The binder covered a surface of the target, an SH3b domain-containing protein from an unclassified Streptomyces, made of short strands and neighbouring loops, where exposed aromatic and aliphatic side chains lay among polar groups. It was a 93-residue minibinder that met this surface mainly with its own strands. All structures and effects described here came from computational prediction, not from measurement.

Target sequence: MALTALTLMPLGGLAASAQAATPSQPAASVQPAAQPSWCGWKPGNNSHDPGQISYSYVNVRTGQGTQCNIVGGASSGQLVTVRCYTYNGAGEMWYYVDAGVTGWVIANSVYAAWTPVQC

Starting binder, the first parent: QKFNKDNYGVLISSPNKEMAIFMRKEKGDYVFNIYVKKPDGKKTSKGQMEIVLDKKTGKAKKVSVSGKAAKYLKSKTSMINHVKSLIKKWKKQ

In silico complex, binder last:
């Protein structure tokens, strides 16, 4: 059992370093990067169709745009379930998928067996 | 059909069924996932088959079948021969 480390700072430290106690500030907490509020959409209208990742790698995101945080990834040849599609504000088609994690991928990254429902 | 070095896919449509064959290599083995549905508008009329061909012998070392619409696929033997023919087409490209 460790000694009670009441090796309190030397009393001389109290006197010798009569420095104004640096205000004890809470350590800055690391906060997740902010993403647009539209990220995190989890559509309920799903057809659950088979698909295969055609890119070497694709990020799986919280929403239908590269502005949304990455929650996972998928690799070439990986089988996914395509739940639905949408077009984002820039006119890009994105799929909502199960790819180990559930999230969003750019539609061009998926070789879909047939057209999924719109989200 | 899409190409890249790691995987390939073939979509086949007919009046009676839609079929997708997804192909990839996994530790050198050829892995095929075959999906079928009827074009009858039912969302649950799906079937699937998985075939794994051994890289050394070329023989099927795994064949699994599931889903009600799988009855519209050819027999396991016929499907094995079909995916072997797709490998030949693949290698000629």
């Amino acid at each position: 059992m460790a000694l009670t480390a009441l090796t309190l700072m030397p009393l001389g430290g109290l006197a010798a370093s009569a420095q104004a106690a640096t205000p004890s500030q809470p350590a800055a907490s690391v906060q997740p990067a902010a993403q647009p509020s539209w990220c995190g959409w989890k559509p309920g209208n799903n057809s659950h169709d088979p698909g295969q990742i055609s890119y070497s790698y694709v990020n799986v995101r919280t929403g239908q745009g590269t502005q949304c945080n990455i929650v996972g990834g998928a690799s070439s040849g990986q089988l996914v379930t395509v739940r639905c599609y949408t077009y984002n504000g820039a006119g890009e088609m994105w799929y909502y998928v199960d790819a180990g994690v559930t999230g969003w991928v750019i539609a061009n990254s998926v070789y879909a067996a047939w057209t999924p429902v719109q989200c | 059909q899409k190409f890249n070095k790691d995987n390939y896919g073939v979509l086949i449509s007919s009046p009676n069924k839609e079929m997708a064959i997804f192909m990839r290599k996994e530790k050198g083995d050829y892995v095929f996932n075959i999906y079928v549905k009827k074009p009858d508008g039912k969302k649950t009329s799906k079937g699937q088959m998985e075939i794994v061909l051994d890289k050394k012998t070329g023989k099927a070392k795994k064949v699994s079948v599931s889903g009600k619409a799988a009855k519209y696929l050819k027999s396991k033997t016929s499907m094995i021969n079909h995916v072997k023919s797709l490998i030949k087409k693949w290698k000629k490209q």

Each mutant was compared with the parent, the best design up to that point, and its substitutions were kept only if it improved on that parent.

## Mutant 1: Q1K, F22P

When Q1K and F22P were introduced, predicted binding weakened sharply. Binder Gln1 had only grazed target Tyr111, but Phe22, in the second strand, had lain against target Pro50, Gly51, Gln52, Leu79, Tyr111 and Ala113. Proline removes the aromatic ring and disrupts strands, making it the likelier cause, although no reliable complex emerged.

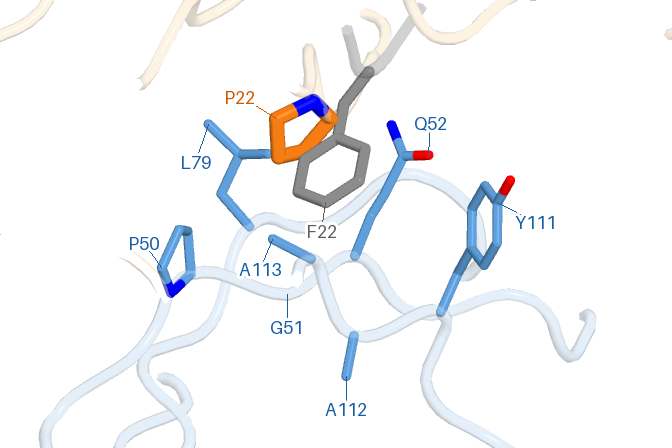
F22P overlaid on the parent's pose near target Pro50, Gln52 and Tyr111, with the old side chain gray, the new one orange and target residues blue. In every panel, a dashed line is a polar contact in that particular model; some don't hold up in repeat predictions, and the text doesn't count them.

## Mutant 2: L11M, F22K, K37E

I'd call L11M with F22K and K37E a heavy loser for predicted binding. Binder Leu11 had rested on target Tyr111 and Ala113, and Lys37 on target Trp114. A charge in Phe22's largely nonpolar site could have been costly, but without a dependable pose the effects could not be separated.

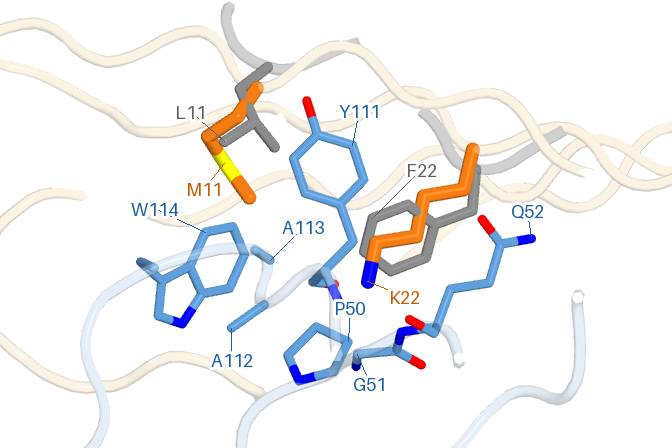
F22K and L11M overlaid on the parent's pose near target Pro50, Tyr111 and Ala113.

## Mutant 3: L11I, R24G

The expected effect of L11I and R24G on affinity was detrimental. Binder Ile11 kept leucine's contacts, whereas Gly24 lost arginine's packing against target Gly77 and Leu79, which suggested that the missing side chain mattered. Binder Lys46 also lost its hydrogen bond to the backbone of target Ser47.

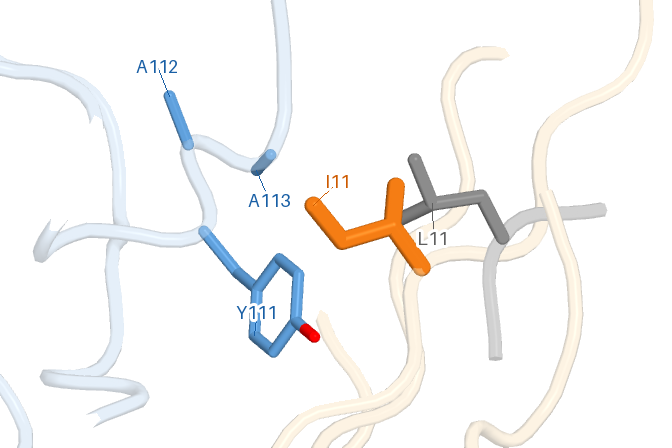
L11I beside target Tyr111, Ala112 and Ala113.

## Mutant 4: F22V

With F22V in the binder, modelled binding stayed about the same. Valine touched only target Leu79, and the binder adopted a different pose. The contacts did not explain the tie, which was no evidence that valine could fill the ring's original site.

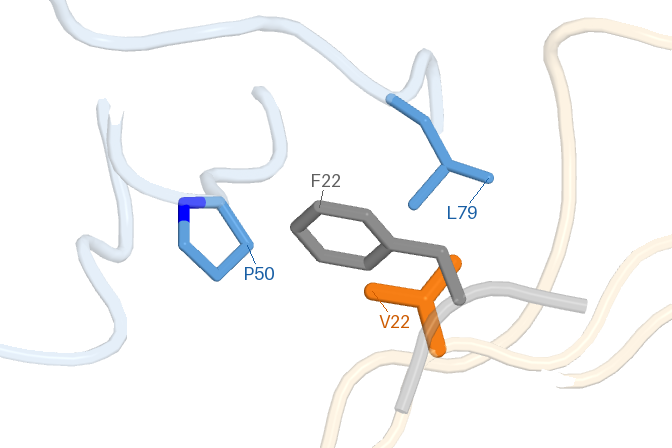
F22V near target Pro50 and Leu79, with the parent overlaid on the new pose.

## Mutant 5: M23I, N33H, K46R

M23I, N33H and K46R together counted as a loser for predicted binding. Binder position 23 lost its backbone hydrogen bond to target Gln52, a possible cause, while His33 still touched target Leu79. Binder Arg46 kept the salt bridge to target Asp49 and moved its hydrogen bond from the backbone of Ser47 to that of His48.

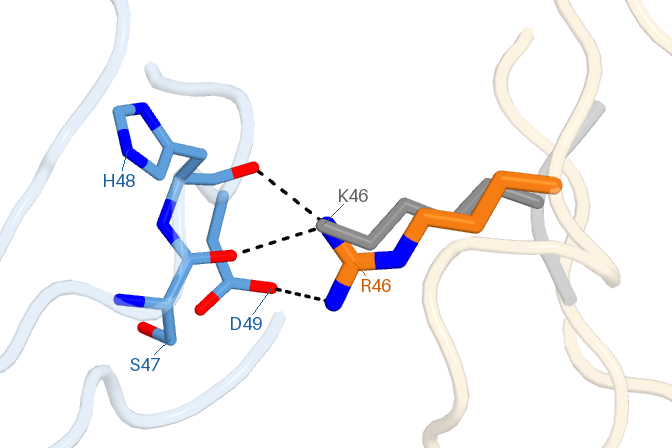
K46R beside target Ser47, His48 and Asp49.

## Mutant 6: K37V

The computed effect of K37V on affinity was strongly detrimental. Valine, in the third strand, still touched target Trp114, but binder Lys46 lost both its hydrogen bond and its salt bridge. New packing between binder Ser45 and target Pro50 hinted that the short, branched residue had shifted this edge of the interface.

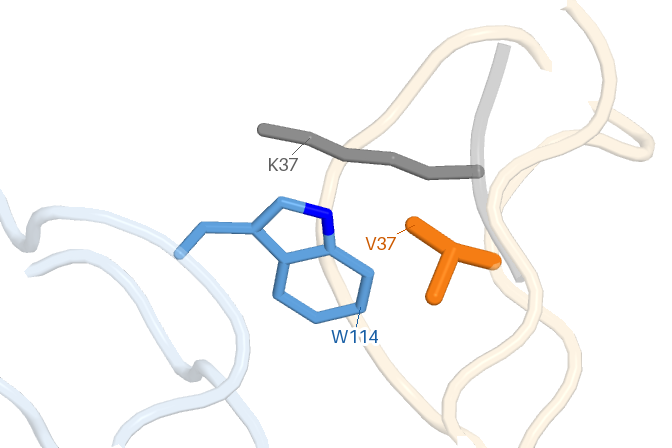
K37V beside target Trp114.

## Mutant 7: K2E, K37I, K46H

Once K2E, K37I and K46H were introduced, predicted binding fell steeply. The three binder lysines had contacted target Tyr111, Trp114 and Asp49, respectively. Histidine, shorter and mostly neutral, would be a poor partner for aspartate, but no trustworthy pose was available to test that explanation.

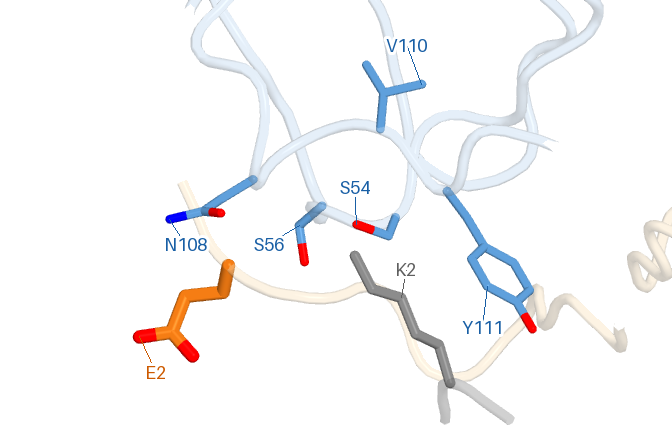
K2E overlaid on the parent's pose near target Ser54, Ser56 and Tyr111.

## Mutant 8: A20E

I'd rate A20E a severe loser for predicted binding. The methyl group of binder Ala20, in the second strand, had sat against target Ala113. The mutant had no convincing pose, probably because a larger, charged side chain could not fit this close, nonpolar contact.

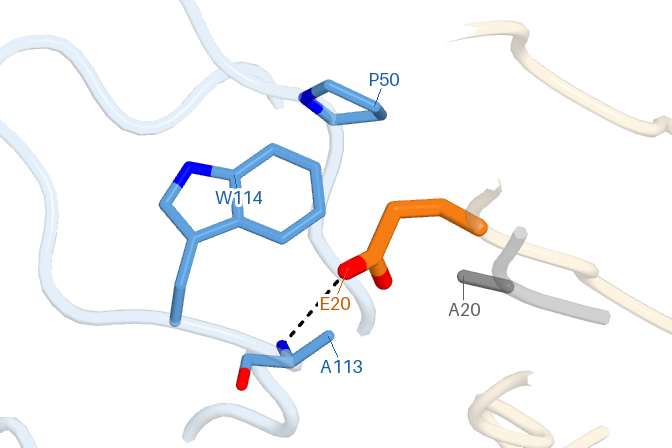
A20E near target Pro50, Ala113 and Trp114.

## Mutant 9: R24K, K37R

From R24K and K37R, essentially no effect on affinity was expected. Binder Lys24 left target Leu79 but hydrogen-bonded to the backbone of Gly77, and Arg37 still lay on target Trp114. Both stayed long and positive, which may explain the tolerance despite weakened contacts at binder Asn4, Asn7 and Leu11.

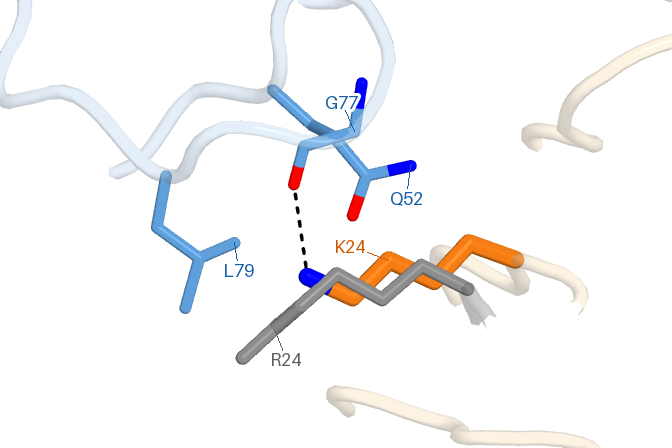
R24K beside target Gln52, Gly77 and Leu79.

## Mutant 10: Y35N, K37R

When the binder received Y35N and K37R, modelled binding weakened. Binder Tyr35 had spanned target Pro50 and Trp114, whereas asparagine reached only Pro50. Hydrogen bonds from binder Met23 and Lys46 also disappeared. Since Arg37 had been tolerated in mutant 9, the lost ring was the likelier cause.

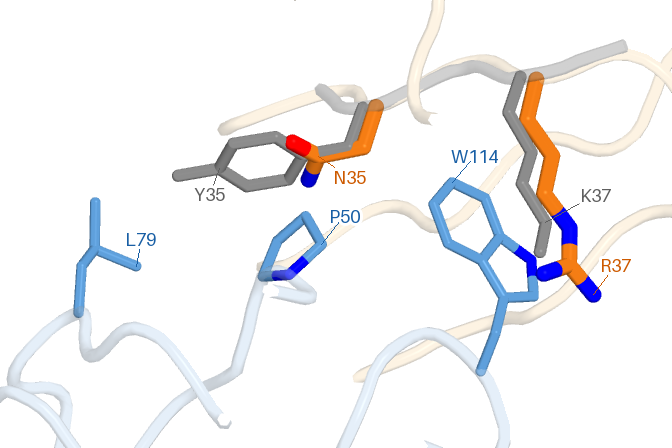
Y35N and K37R beside target Pro50, Leu79 and Trp114.

## Mutant 11: L11I, F22S, K37N

The combination of L11I, F22S and K37N was a major loser for predicted binding. No reliable complex was obtained. Small polar residues at binder positions 22 and 37 presumably offered too little surface to the target's nonpolar groups, though neither was tested alone.

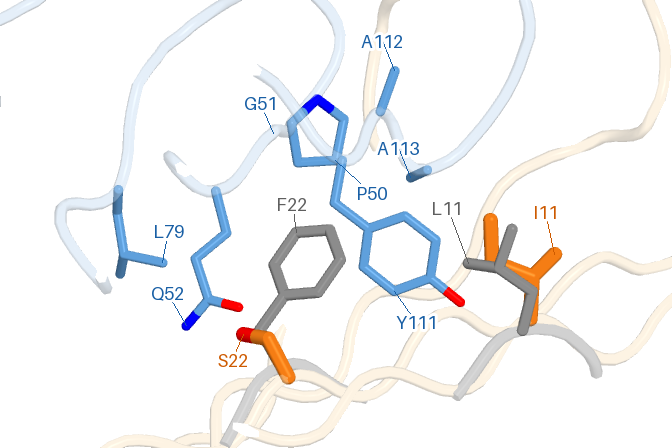
L11I and F22S overlaid on the parent's pose near target Pro50, Tyr111 and Ala113.

## Mutant 12: E18I, F22M

The predicted effect of E18I and F22M on affinity was unfavorable. Binder Ile18 packed against target Trp114, which glutamate had only brushed, but Met22 lost target Pro50, Leu79 and Tyr111. Binder Leu11 lost its packing too. A flexible chain apparently covered this site less well than a flat ring.

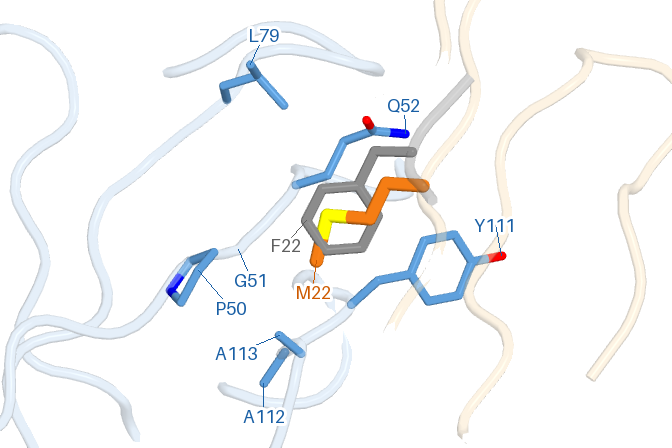
F22M near target Gly51, Gln52 and Ala113.

## Mutant 13: K46R

With K46R introduced alone, predicted binding improved, and this mutant became the parent. Arginine, in the fourth strand, kept the salt bridge to target Asp49, hydrogen-bonded to the backbone of His48 and added packing against Trp114. Its broad guanidinium group probably served the acid and the ring at once. The loss in mutant 5 therefore seemed to stem from the accompanying substitutions.

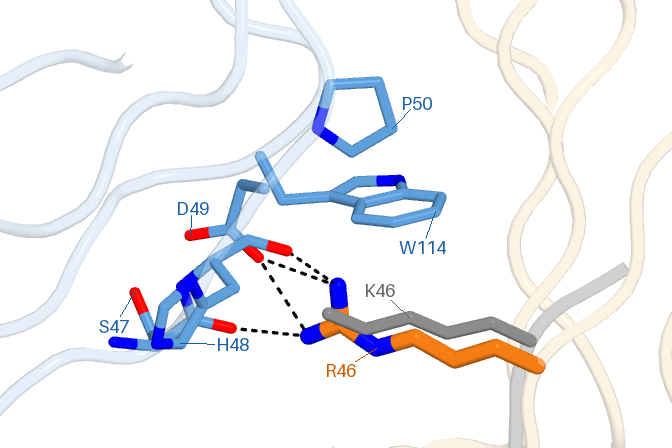
K46R beside target His48, Asp49 and Trp114.

## Mutant 14: R24S

I'd call R24S a loser for modelled binding. Serine gave up target Gly77 and Leu79 and merely grazed Gln52, while binder Asn7 and Arg46 lost hydrogen bonds. Together with the glycine and lysine mutants, this suggested that position 24 needed reach.

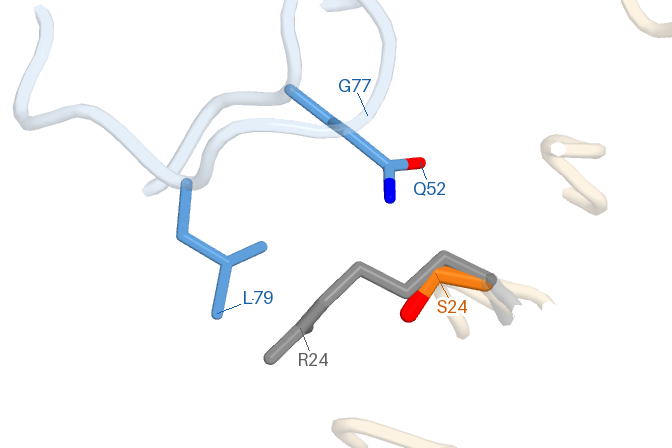
R24S beside target Gln52, Gly77 and Leu79.

## Mutant 15: G9A, L11K

The expected effect of G9A and L11K on affinity was beneficial, and both first-strand substitutions were carried forward. Binder Ala9 touched target Tyr111, where glycine had made no lasting contact. Lys11 lay along target Tyr111 and Ala113 and donated a hydrogen bond to the backbone of Ala112, which leucine's side chain cannot do. Either could have supplied the gain.

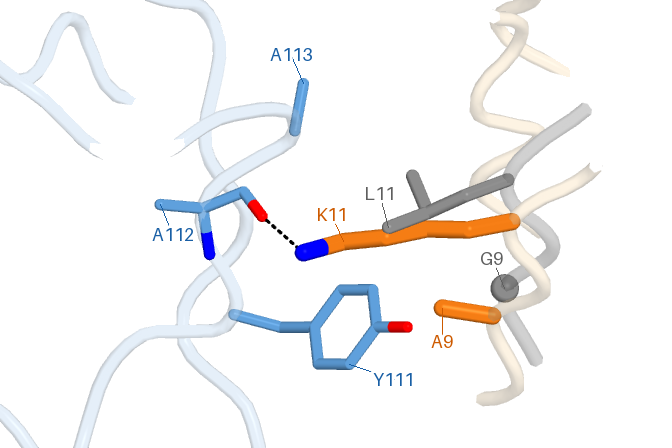
L11K and G9A beside target Tyr111, Ala112 and Ala113.

## Mutant 16: K11Y

After K11Y was introduced, predicted binding hardly changed, so the parent kept its lysine. Tyrosine also hydrogen-bonded to the backbone of target Ala112, suggesting that either donor could serve. Binder Phe22 and Arg24 gained contacts, perhaps offsetting those that Phe3 lost with target Ser54, Tyr55 and Tyr111.

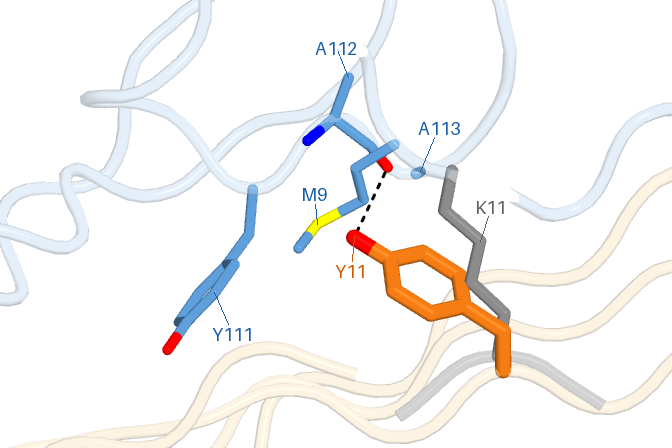
K11Y near target Tyr111, Ala112 and Ala113, with the parent overlaid on the new pose.

## Mutant 17: A20I, F22L

A20I with F22L was a heavy loser for predicted binding. Binder Ile20 reached target Trp114, but Leu22 lost target Pro50, Gly51 and Ala113, and Lys11 lost its hydrogen bond. Extra bulk beside a diminished central contact may have unsettled the fit, despite new hydrogen bonds from binder Glu18 and Lys43.

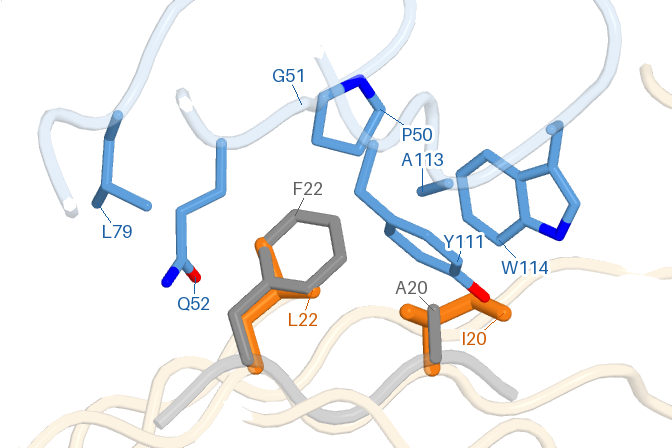
F22L and A20I near target Gln52, Tyr111, Ala113 and Trp114.

## Mutant 18: N4Q, E18F, P39I

The computed effect of N4Q, E18F and P39I on affinity was beneficial, and all three entered the parent. Binder Gln4 traded hydrogen bonds with target Tyr55 and Ser76 for packing on Ser56. Phe18 settled against target Trp114, and Arg46 gained a hydrogen bond to the backbone of target Ser47. Binder position 39 made no steady contact before or after. The aromatic pairing was a plausible source of the gain, but was not isolated.

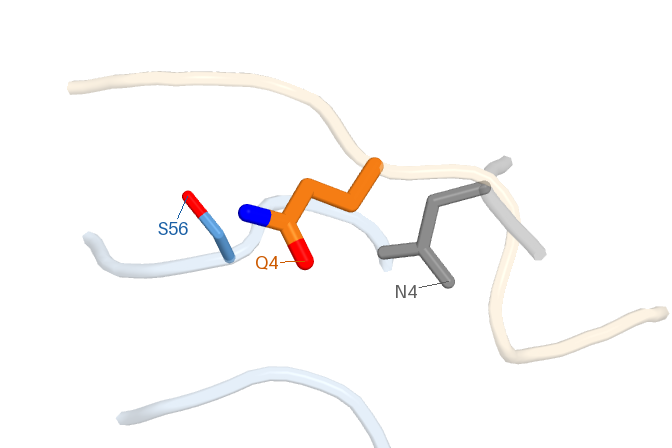
N4Q beside target Ser56, with the parent overlaid on the new pose.

## Mutant 19: F3L, A20E, F22D

When F3L, A20E and F22D were introduced, predicted binding weakened greatly. The pose changed, and all three positions lost their contacts, including binder Phe3's with target Tyr55. Two carboxylates probably suited the surface around target Ala113 poorly, consistent with A20E alone.

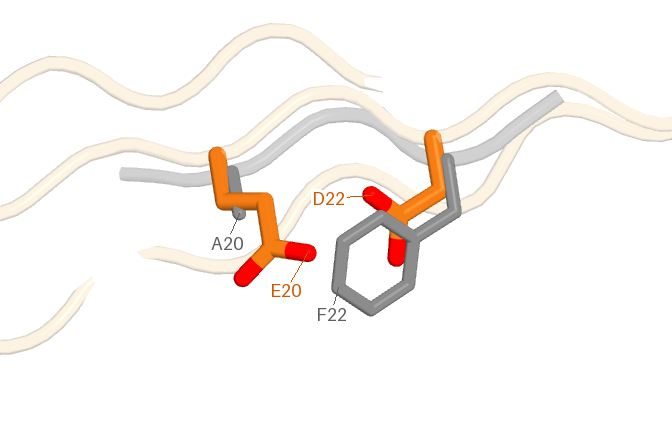
F22D and A20E, with the parent overlaid on the new pose and no target residue close enough to be drawn.

## What the predictions favored

The best design was mutant 18, which carried N4Q, G9A, L11K, E18F, P39I and K46R. Its interface was confidently modelled, and its predicted binding was far better than that of the start.

Final binder: QKFQKDNYAVKISSPNKFMAIFMRKEKGDYVFNIYVKKIDGKKTSRGQMEIVLDKKTGKAKKVSVSGKAAKYLKSKTSMINHVKSLIKKWKKQ

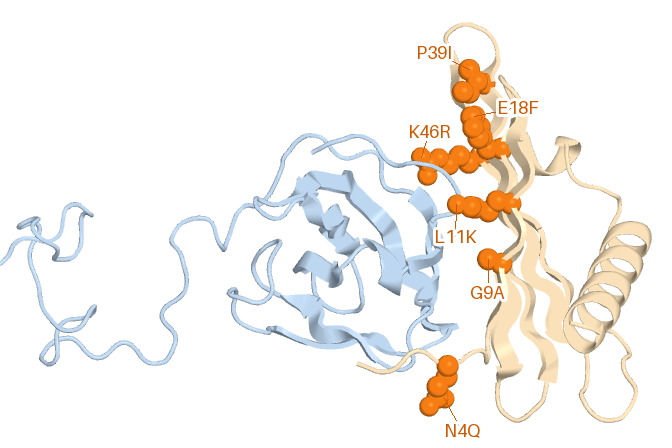
The final complex, with the target pale blue, the binder pale orange and side chains that differ from the start as orange spheres.

The predictions favored a nonpolar centre, with binder Phe22 spread across target Pro50, Gln52, Tyr111 and Ala113, and a small Ala20 beside it. Around target Trp114, they favored aromatic rings at binder positions 18 and 35 and a long, positive side chain at 37, although the rings were judged only in combined mutants.

At the edges, they favored binder Arg46 against target Asp49, a long side chain at 24 reaching target Gly77, and Ala9 together with a donor at 11 for the backbone of target Ala112. Changes to avoid were charge or bulk at 20, loss of the ring at 22 (valine kept pace only in another pose), short residues at 24 or 37, and anything that broke binder Met23's backbone hydrogen bond to target Gln52.